# A nanobody against an acyl-CoA thioesterase

Our target is an acyl-CoA thioesterase from Candidatus Hydrogenedentes.

Here is its sequence: MQRAQGGARPLLVGRPIQIQPYDIDFAAHVNNAVYVRWLEDLRMDMLRAYCPMRPLMEEGLAPVVAATHIRYVKPLKLFDAPVGRMWCAEMGRATLTLEAEIAVGDTVYTAATQRVMMVNWRTEKAARVPLELRERFAREAGP

And here is the starting nanobody, numbered sequentially along the chain: QVQLVESGGGLVQPGRSLRLSCAASGYISPPDSVAWYRQAPGKQRELVASIIDERNIQYADSVKGRFTISRDNGKNTVYLQMNSLKPEDTAVYYCNVITGDYWGQGTQVTVSS

This is the structural model for those sequences.
Amino acid sequence: MQRAQGGARPLLVGRPIQIQPYDIDFAAHVNNAVYVRWLEDLRMDMLRAYCPMRPLMEEGLAPVVAATHIRYVKPLKLFDAPVGRMWCAEMGRATLTLEAEIAVGDTVYTAATQRVMMVNWRTEKAARVPLELRERFAREAGP
Amino acid sequence: QVQLVESGGGLVQPGRSLRLSCAASGYISPPDSVAWYRQAPGKQRELVASIIDERNIQYADSVKGRFTISRDNGKNTVYLQMNSLKPEDTAVYYCNVITGDYWGQGTQVTVSS
């Protein structure tokens, strides 16, 4: 089990988030369920960047989200222009702890954590995090 | 530290085209996401387009079909091709590296008769 140190953000990705009118509930705020979709988008960006999904699937590996925790610090509204960022804060043998922030300017509006387990769907057992992800995390996690 | 310089802005008539360039002086590696934003007088800055790579591109609804974002990693440069320009496209256009939050100084685009 290894944790990123000194404010390091291994495997960092980021994207602008476009809020759509259909994302807004009757209270004029972004519906809480929409945030989960945004976290999935960021997670897919991370995989595309560091460990493309197609080769993972050919090896029989899939990342499975075991838990999601979202803290809604400040509600997002239709005309906000947020940016989502996600990184890997902690890596075990078969697990990753992903952290994410959705911000407008310097203000964090949403903070989230996702616990991910690598699974081999052919054997239905936990699998080790791929080497490329482990090596990149080790280089970027700090001293 | 990355420095970003936008270029290619100007005054054009409606229906014409412009191509904006964003050159980075520091290292930018994929998967760094690069975006174009714009800000018209009296309005908030808004996303125009973003790119991680050719298969991961996002456009604002107001520019879909008219604008094309592209990236040349060999030249460390991102482009915005703006076709069929309208007066409402008038704004200062900014380049931003999202992961590190680096901003350029902006380039003015004015679409007027």

Every structure and outcome we discuss is a computed prediction, and none comes from a measurement.

## CDR1 and CDR2 along the target's strand and helix

We begin with A35P, in the binder's CDR1, and predicted binding goes down sharply. A35 only grazes target P16, yet with proline there the complex cannot be placed reliably. So slight a contact hardly explains the loss; perhaps proline distorts the binder's own backbone. The starting design remains our reference, the best so far.

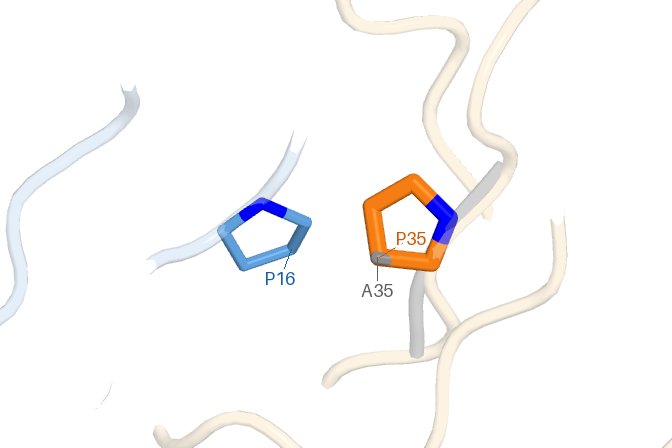
A35P beside target P16, with the old side chain in gray, the new one in orange and the target in blue. In every panel, a dashed line is a polar contact in that particular model; a bond that most other predictions lack is treated as absent in the text.

For N56S, in CDR2, the computed verdict is detrimental. N56 hydrogen bonds to target R15 and D45. Serine bonds to target R48 instead, and binder Q58 loses its hydrogen bond to target Q18. The shorter side chain probably cannot bridge the original pair.

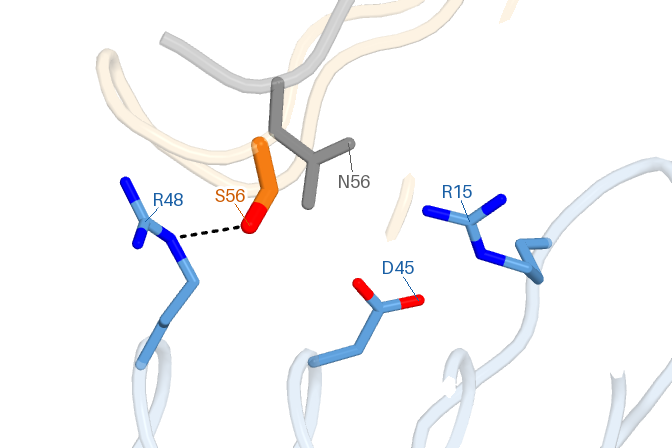
N56S with target R15, D45 and R48.

P31D, in CDR1, appears to impair predicted binding severely. P31 rests against target V13, A49 and Y50, a largely hydrophobic patch, and the aspartate variant has no dependable binding position. Burying a charge there is likely to be costly.

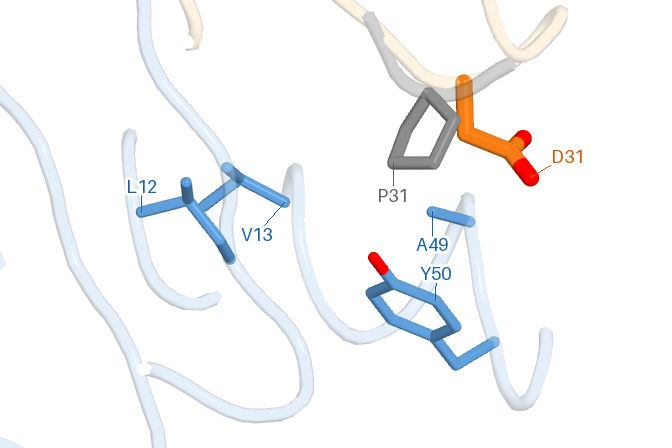
P31D laid onto the reference pose, with target L12, V13, A49 and Y50.

The N56E variant is expected to leave this binder much less able to bind. Glutamate trades asparagine's hydrogen bonds for a salt bridge with target R15, but also sits near the negative target D45. The binder shifts: its I52 gains packing on target R15, while its Q58 loses hydrogen bonds to target P16 and Q18 and its L47 leaves Q18. Repulsion may drive that shift.

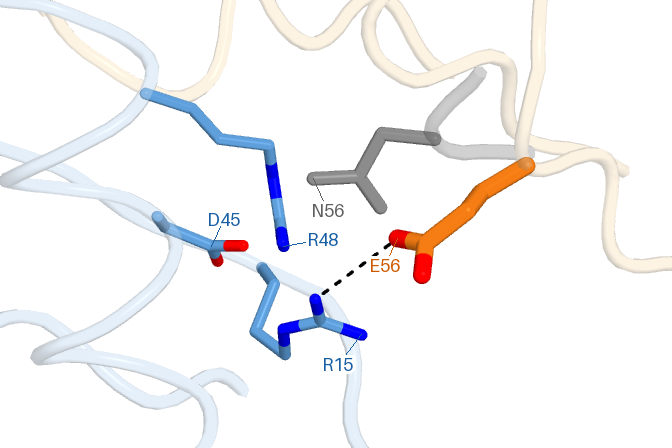
N56E with target R15, D45 and R48.

Now S50Q, also in CDR2: modelled binding falls a long way. The small serine fits against target P16, whereas glutamine yields no convincing complex. We might infer that there is too little room for a longer side chain.

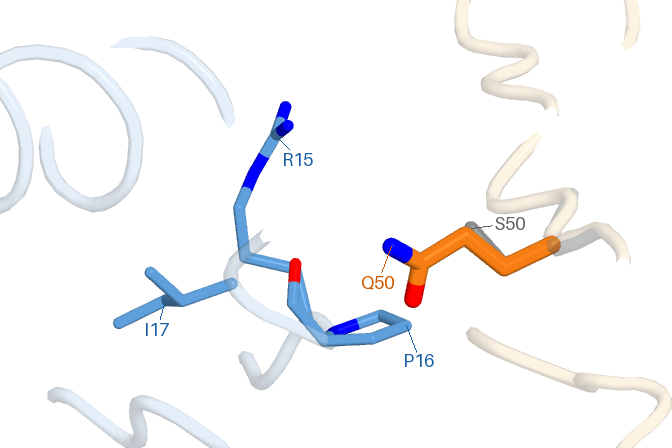
S50Q laid onto the reference pose, with target R15, P16 and I17.

## CDR3 and CDR1 around target L12, Y50 and R85

For T99A, in CDR3, the predicted verdict is beneficial. Alanine keeps threonine's packing against target L12 and V13 and adds a backbone hydrogen bond to target R85. Elsewhere, binder S33 gains contact with target R15, although binder P31 leaves target Y50 and binder Q58 loses its bond to target Q18. Removing threonine's branch may let the loop settle closer. We carry T99A forward in a new reference.

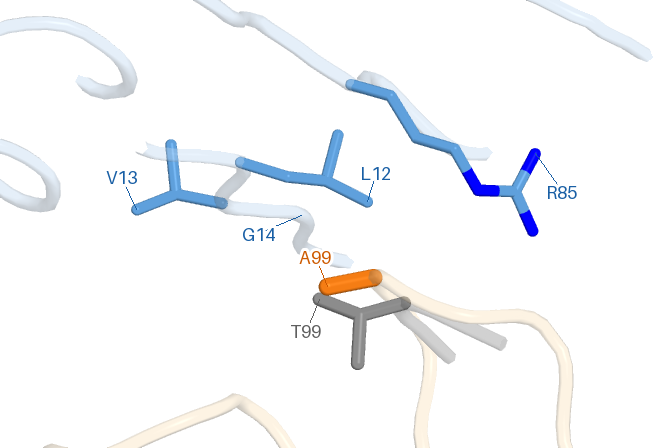
T99A with target L12, V13, G14 and R85.

A99W appears to weaken predicted binding drastically. Where alanine nestles against target L12 and V13 and bonds to R85, tryptophan leaves the binder's placement uncertain. Its large rings presumably do not fit, however hydrophobic the surroundings.

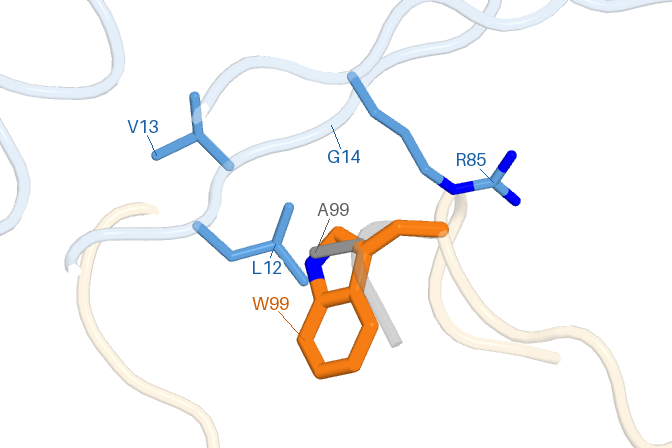
A99W laid onto the reference pose, with target L12, V13, G14 and R85.

D101S, further along CDR3, is predicted to leave the nanobody less able to bind. In this reference, D101 forms a salt bridge with target R85 while lying near the like charge of target D106. Serine scarcely reaches R85. Removing the repulsion evidently does not make up for that, even with binder P31 back against target Y50.

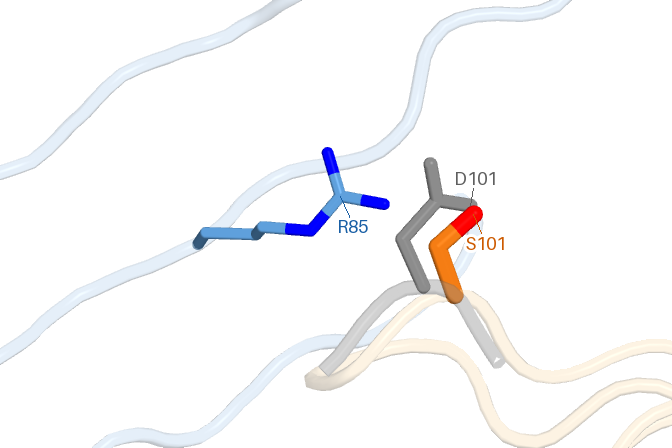
D101S with target R85.

A note on P30W, in CDR1: predicted binding stays about where it is. Proline leans on target Y50, while tryptophan only brushes target R48 and A49, and binder I98 loses contact with target V83. The bulk seems tolerated without finding anything useful to do, so we keep proline.

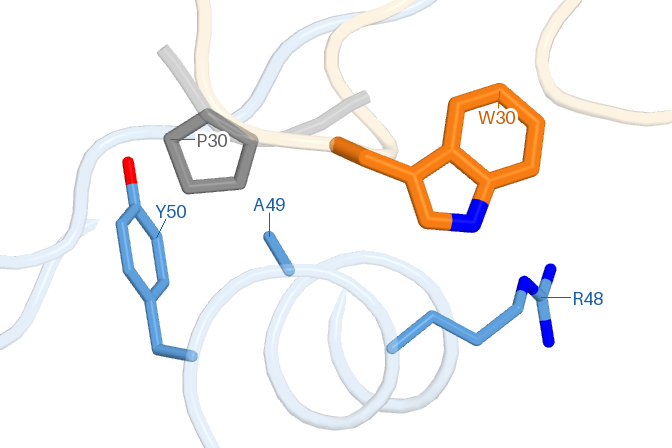
P30W with target R48, A49 and Y50.

For D101M, the computed verdict is strongly detrimental. Methionine lies against target R85 but cannot reproduce the salt bridge, and binder Q58 loses its packing on target Q18. A greasy side chain is probably a poor match for this charged neighbourhood.

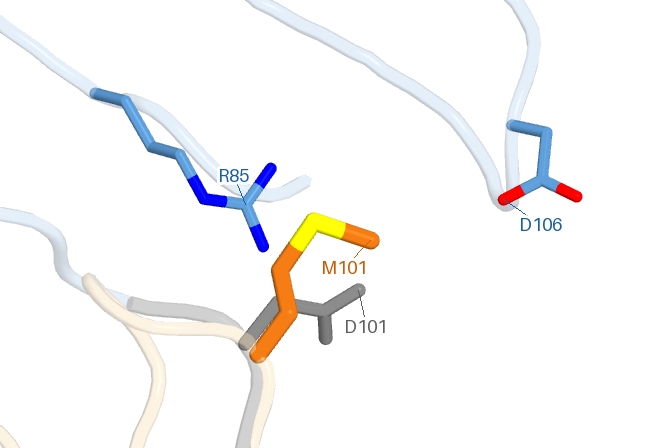
D101M with target R85 and D106.

## Around the target strand from G14 to P16

S33E, in CDR1, appears to damage modelled binding badly. Serine sits against target R15, so you might imagine glutamate making a salt bridge, but no trustworthy arrangement emerges. A complementary charge still needs room, and this position may have little.

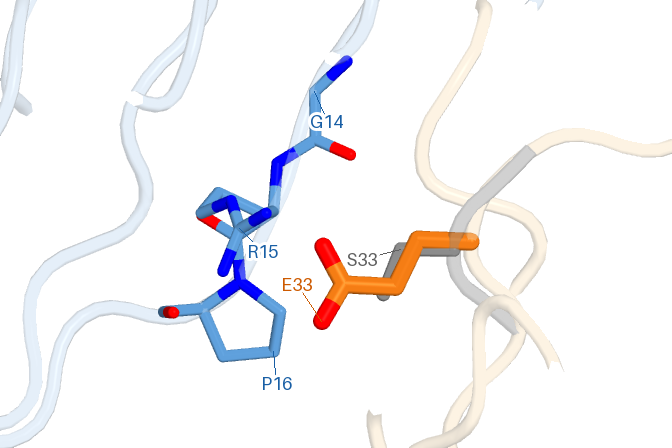
S33E laid onto the reference pose, with target G14, R15 and P16.

The I98M variant, in CDR3, is expected to bind less well. Isoleucine covers target G14, R15, P16 and V83, and its backbone hydrogen bonds to target R85. Methionine loses both V83 and that bond, and the binder moves. New contacts form, including a salt bridge from binder D32 to target R48, but others go, including binder A99 against target L12. The flexible chain seems a less exact anchor.

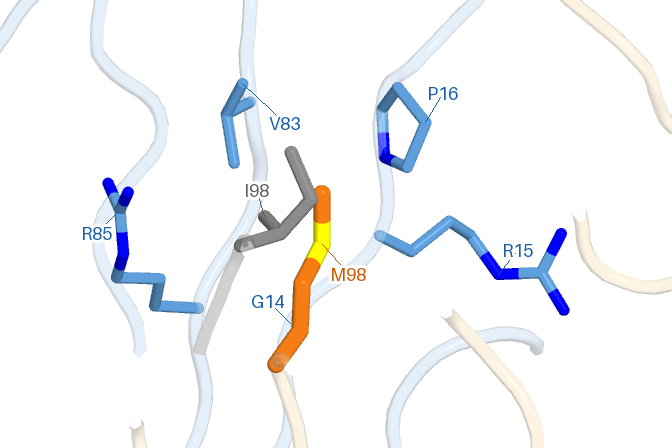
I98M with target G14, R15, P16, V83 and R85.

With I98F, predicted binding drops steeply. Phenylalanine keeps most of isoleucine's contacts, missing only target R15. However, binder Q58 and Y59 lose hydrogen bonds to target P16 and Q18, and binder D101 loses its salt bridge. Accommodating the ring may unsettle the interface on both sides.

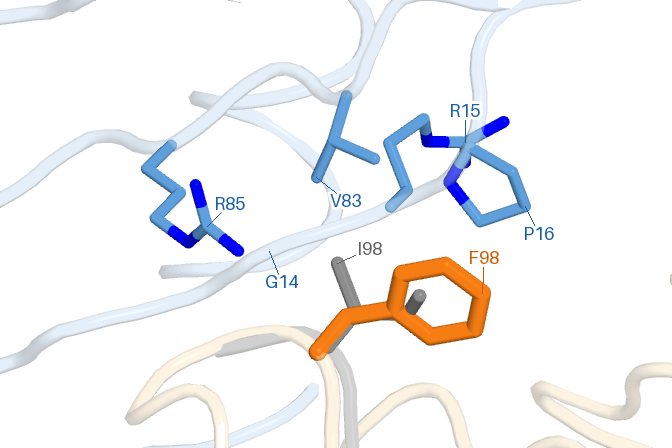
I98F with target G14, R15, P16, V83 and R85.

For I98L, the modelled verdict is highly detrimental. In place of isoleucine's broad contact with the target strands, we get no reliable complex. Leucine has the same size and similar hydrophobicity, so these three mutations together suggest that shape matters, particularly isoleucine's branch next to the backbone.

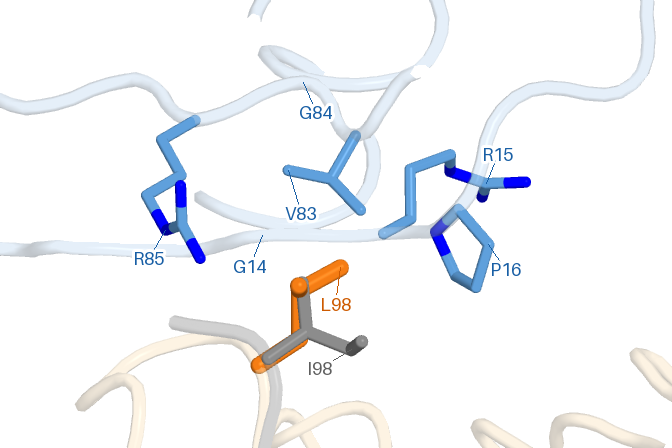
I98L laid onto the reference pose, with target G14, R15, P16, V83, G84 and R85.

N56E, now made on the T99A reference, appears to have little effect on predicted binding. Here asparagine only skims target R15 and R48, so there is probably less to lose than before. Glutamate forms a salt bridge with R15 without the close approach to target D45, and binder Q58 regains its hydrogen bond to target Q18. The same mutation can thus fare differently in a different background. We keep N56.

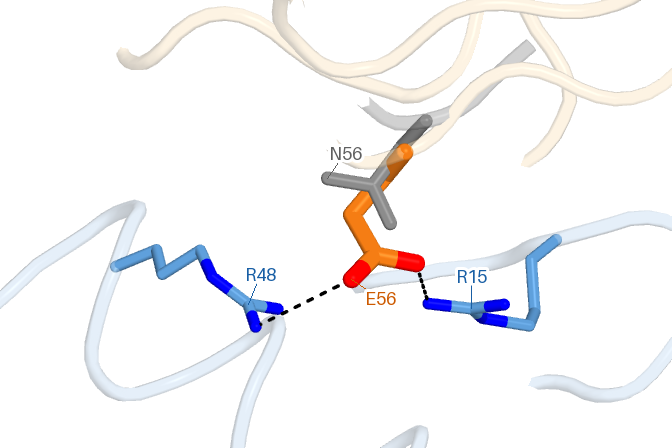
N56E with target R15 and R48.

## The loops facing target A49, Y50 and D106

P31G, in CDR1, is predicted to leave the binder better able to bind. Proline contacts target A49, while glycine only lightly touches target D45 and A49. Nearby, though, binder S33 gains a backbone-to-backbone hydrogen bond with target G14, and binder D101 is no longer close to target D106. Glycine's flexibility may let the loop pair with the strand. The reference now carries T99A and P31G.

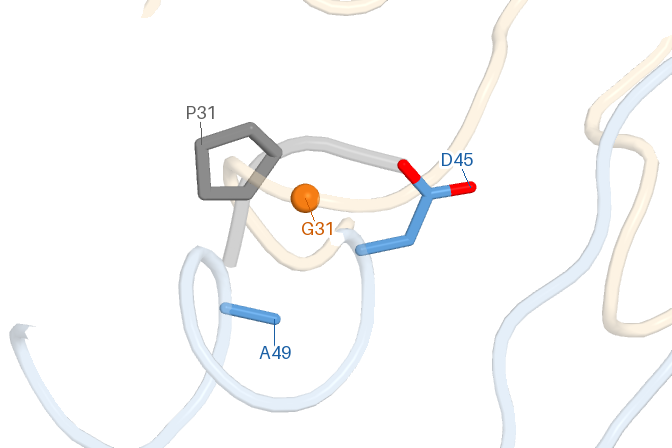
P31G with target D45 and A49.

On to D101N, in CDR3: computed binding goes up. Asparagine gives up the salt bridge with target R85, making only glancing contact with it and target D106. Some packing by binder S33, Q58 and A99 also goes. Meanwhile, binder P30 meets target Y50, and the backbone of binder G31 hydrogen bonds to Y50 and to the backbone of target G14. The benefit may therefore be indirect, through a better seated CDR1. D101N joins the reference.

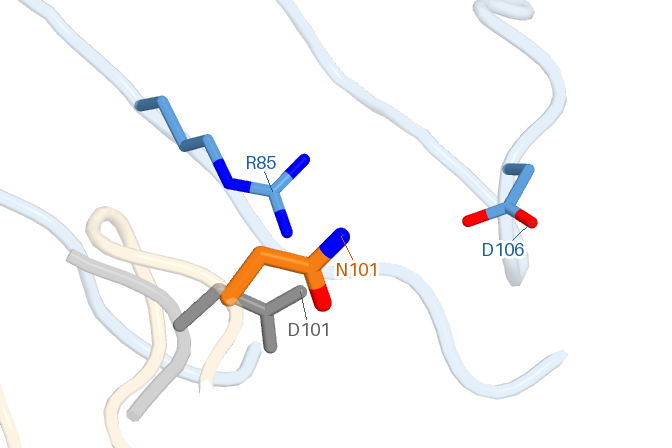
D101N with target R85 and D106.

For S29V, in CDR1, the predicted verdict is detrimental. Serine hardly touches target L12 and Y50; valine packs against target A49 and Y50, and binder S33 and A99 recover contacts. But binder Y27 loses its hydrogen bond to target R136, binder P30 leaves Y50, and binder G31 loses its pairing with target G14. The added packing seems to disturb the rest of the loop, and we keep serine.

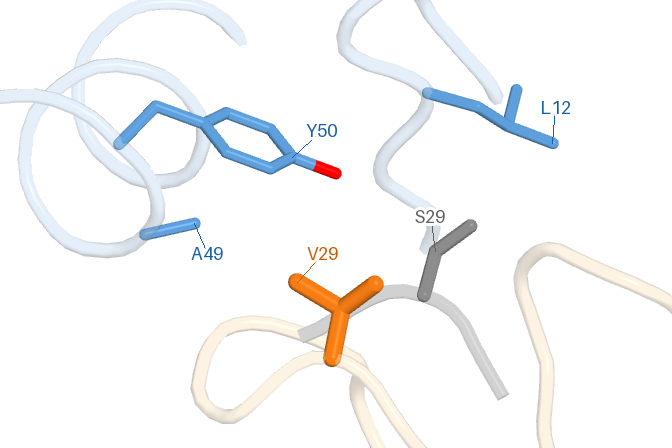
S29V with target L12, A49 and Y50.

## The interface as a whole

The best design combines P31G, T99A and D101N. It is predicted to bind far better than the start, and its interface is modelled with confidence.

Here is its sequence: QVQLVESGGGLVQPGRSLRLSCAASGYISPGDSVAWYRQAPGKQRELVASIIDERNIQYADSVKGRFTISRDNGKNTVYLQMNSLKPEDTAVYYCNVIAGNYWGQGTQVTVSS

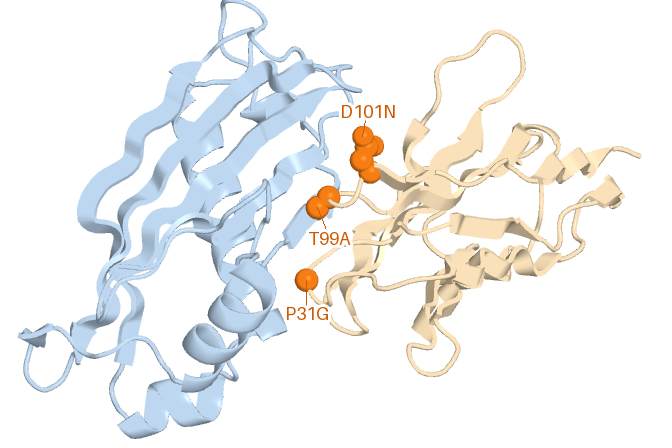
The whole final complex, with the target in pale blue, the binder in pale orange and the side chains changed from the start as orange spheres.

So what does this target want? The predictions favor a binder that fits closely along its strand from V13 to P16. Binder I98 is the anchor, spanning that strand and target V83 while its backbone bonds to target R85. Isoleucine is preferred there over methionine, phenylalanine and even leucine.

Around that anchor, they favor small binder residues: alanine at 99 against target L12 and R85, serine at 50 against target P16, and glycine at 31 with serine at 33 to pair with the backbone of target G14. Binder Y27 and P30 extend the interface to target R136 and Y50. Binder L47 and Q58 hold target P16 and Q18, and binder I52 meets target D45, although these three, like Y27, remain untested by mutation.

Near the target's mixed charges, the predictions favor asparagine at binder positions 56 and 101. Both preferences need context: glutamate at 56 is tolerated once T99A is present, and asparagine at 101 is tried only after P31G, while serine and methionine lose to aspartate before it.

What they advise against in the binder is bulk at 50 or 99, acidic side chains at 31 or 33, proline at 35, and hydrophobic replacements at 29 or 101 that gain local packing at the expense of polar contacts.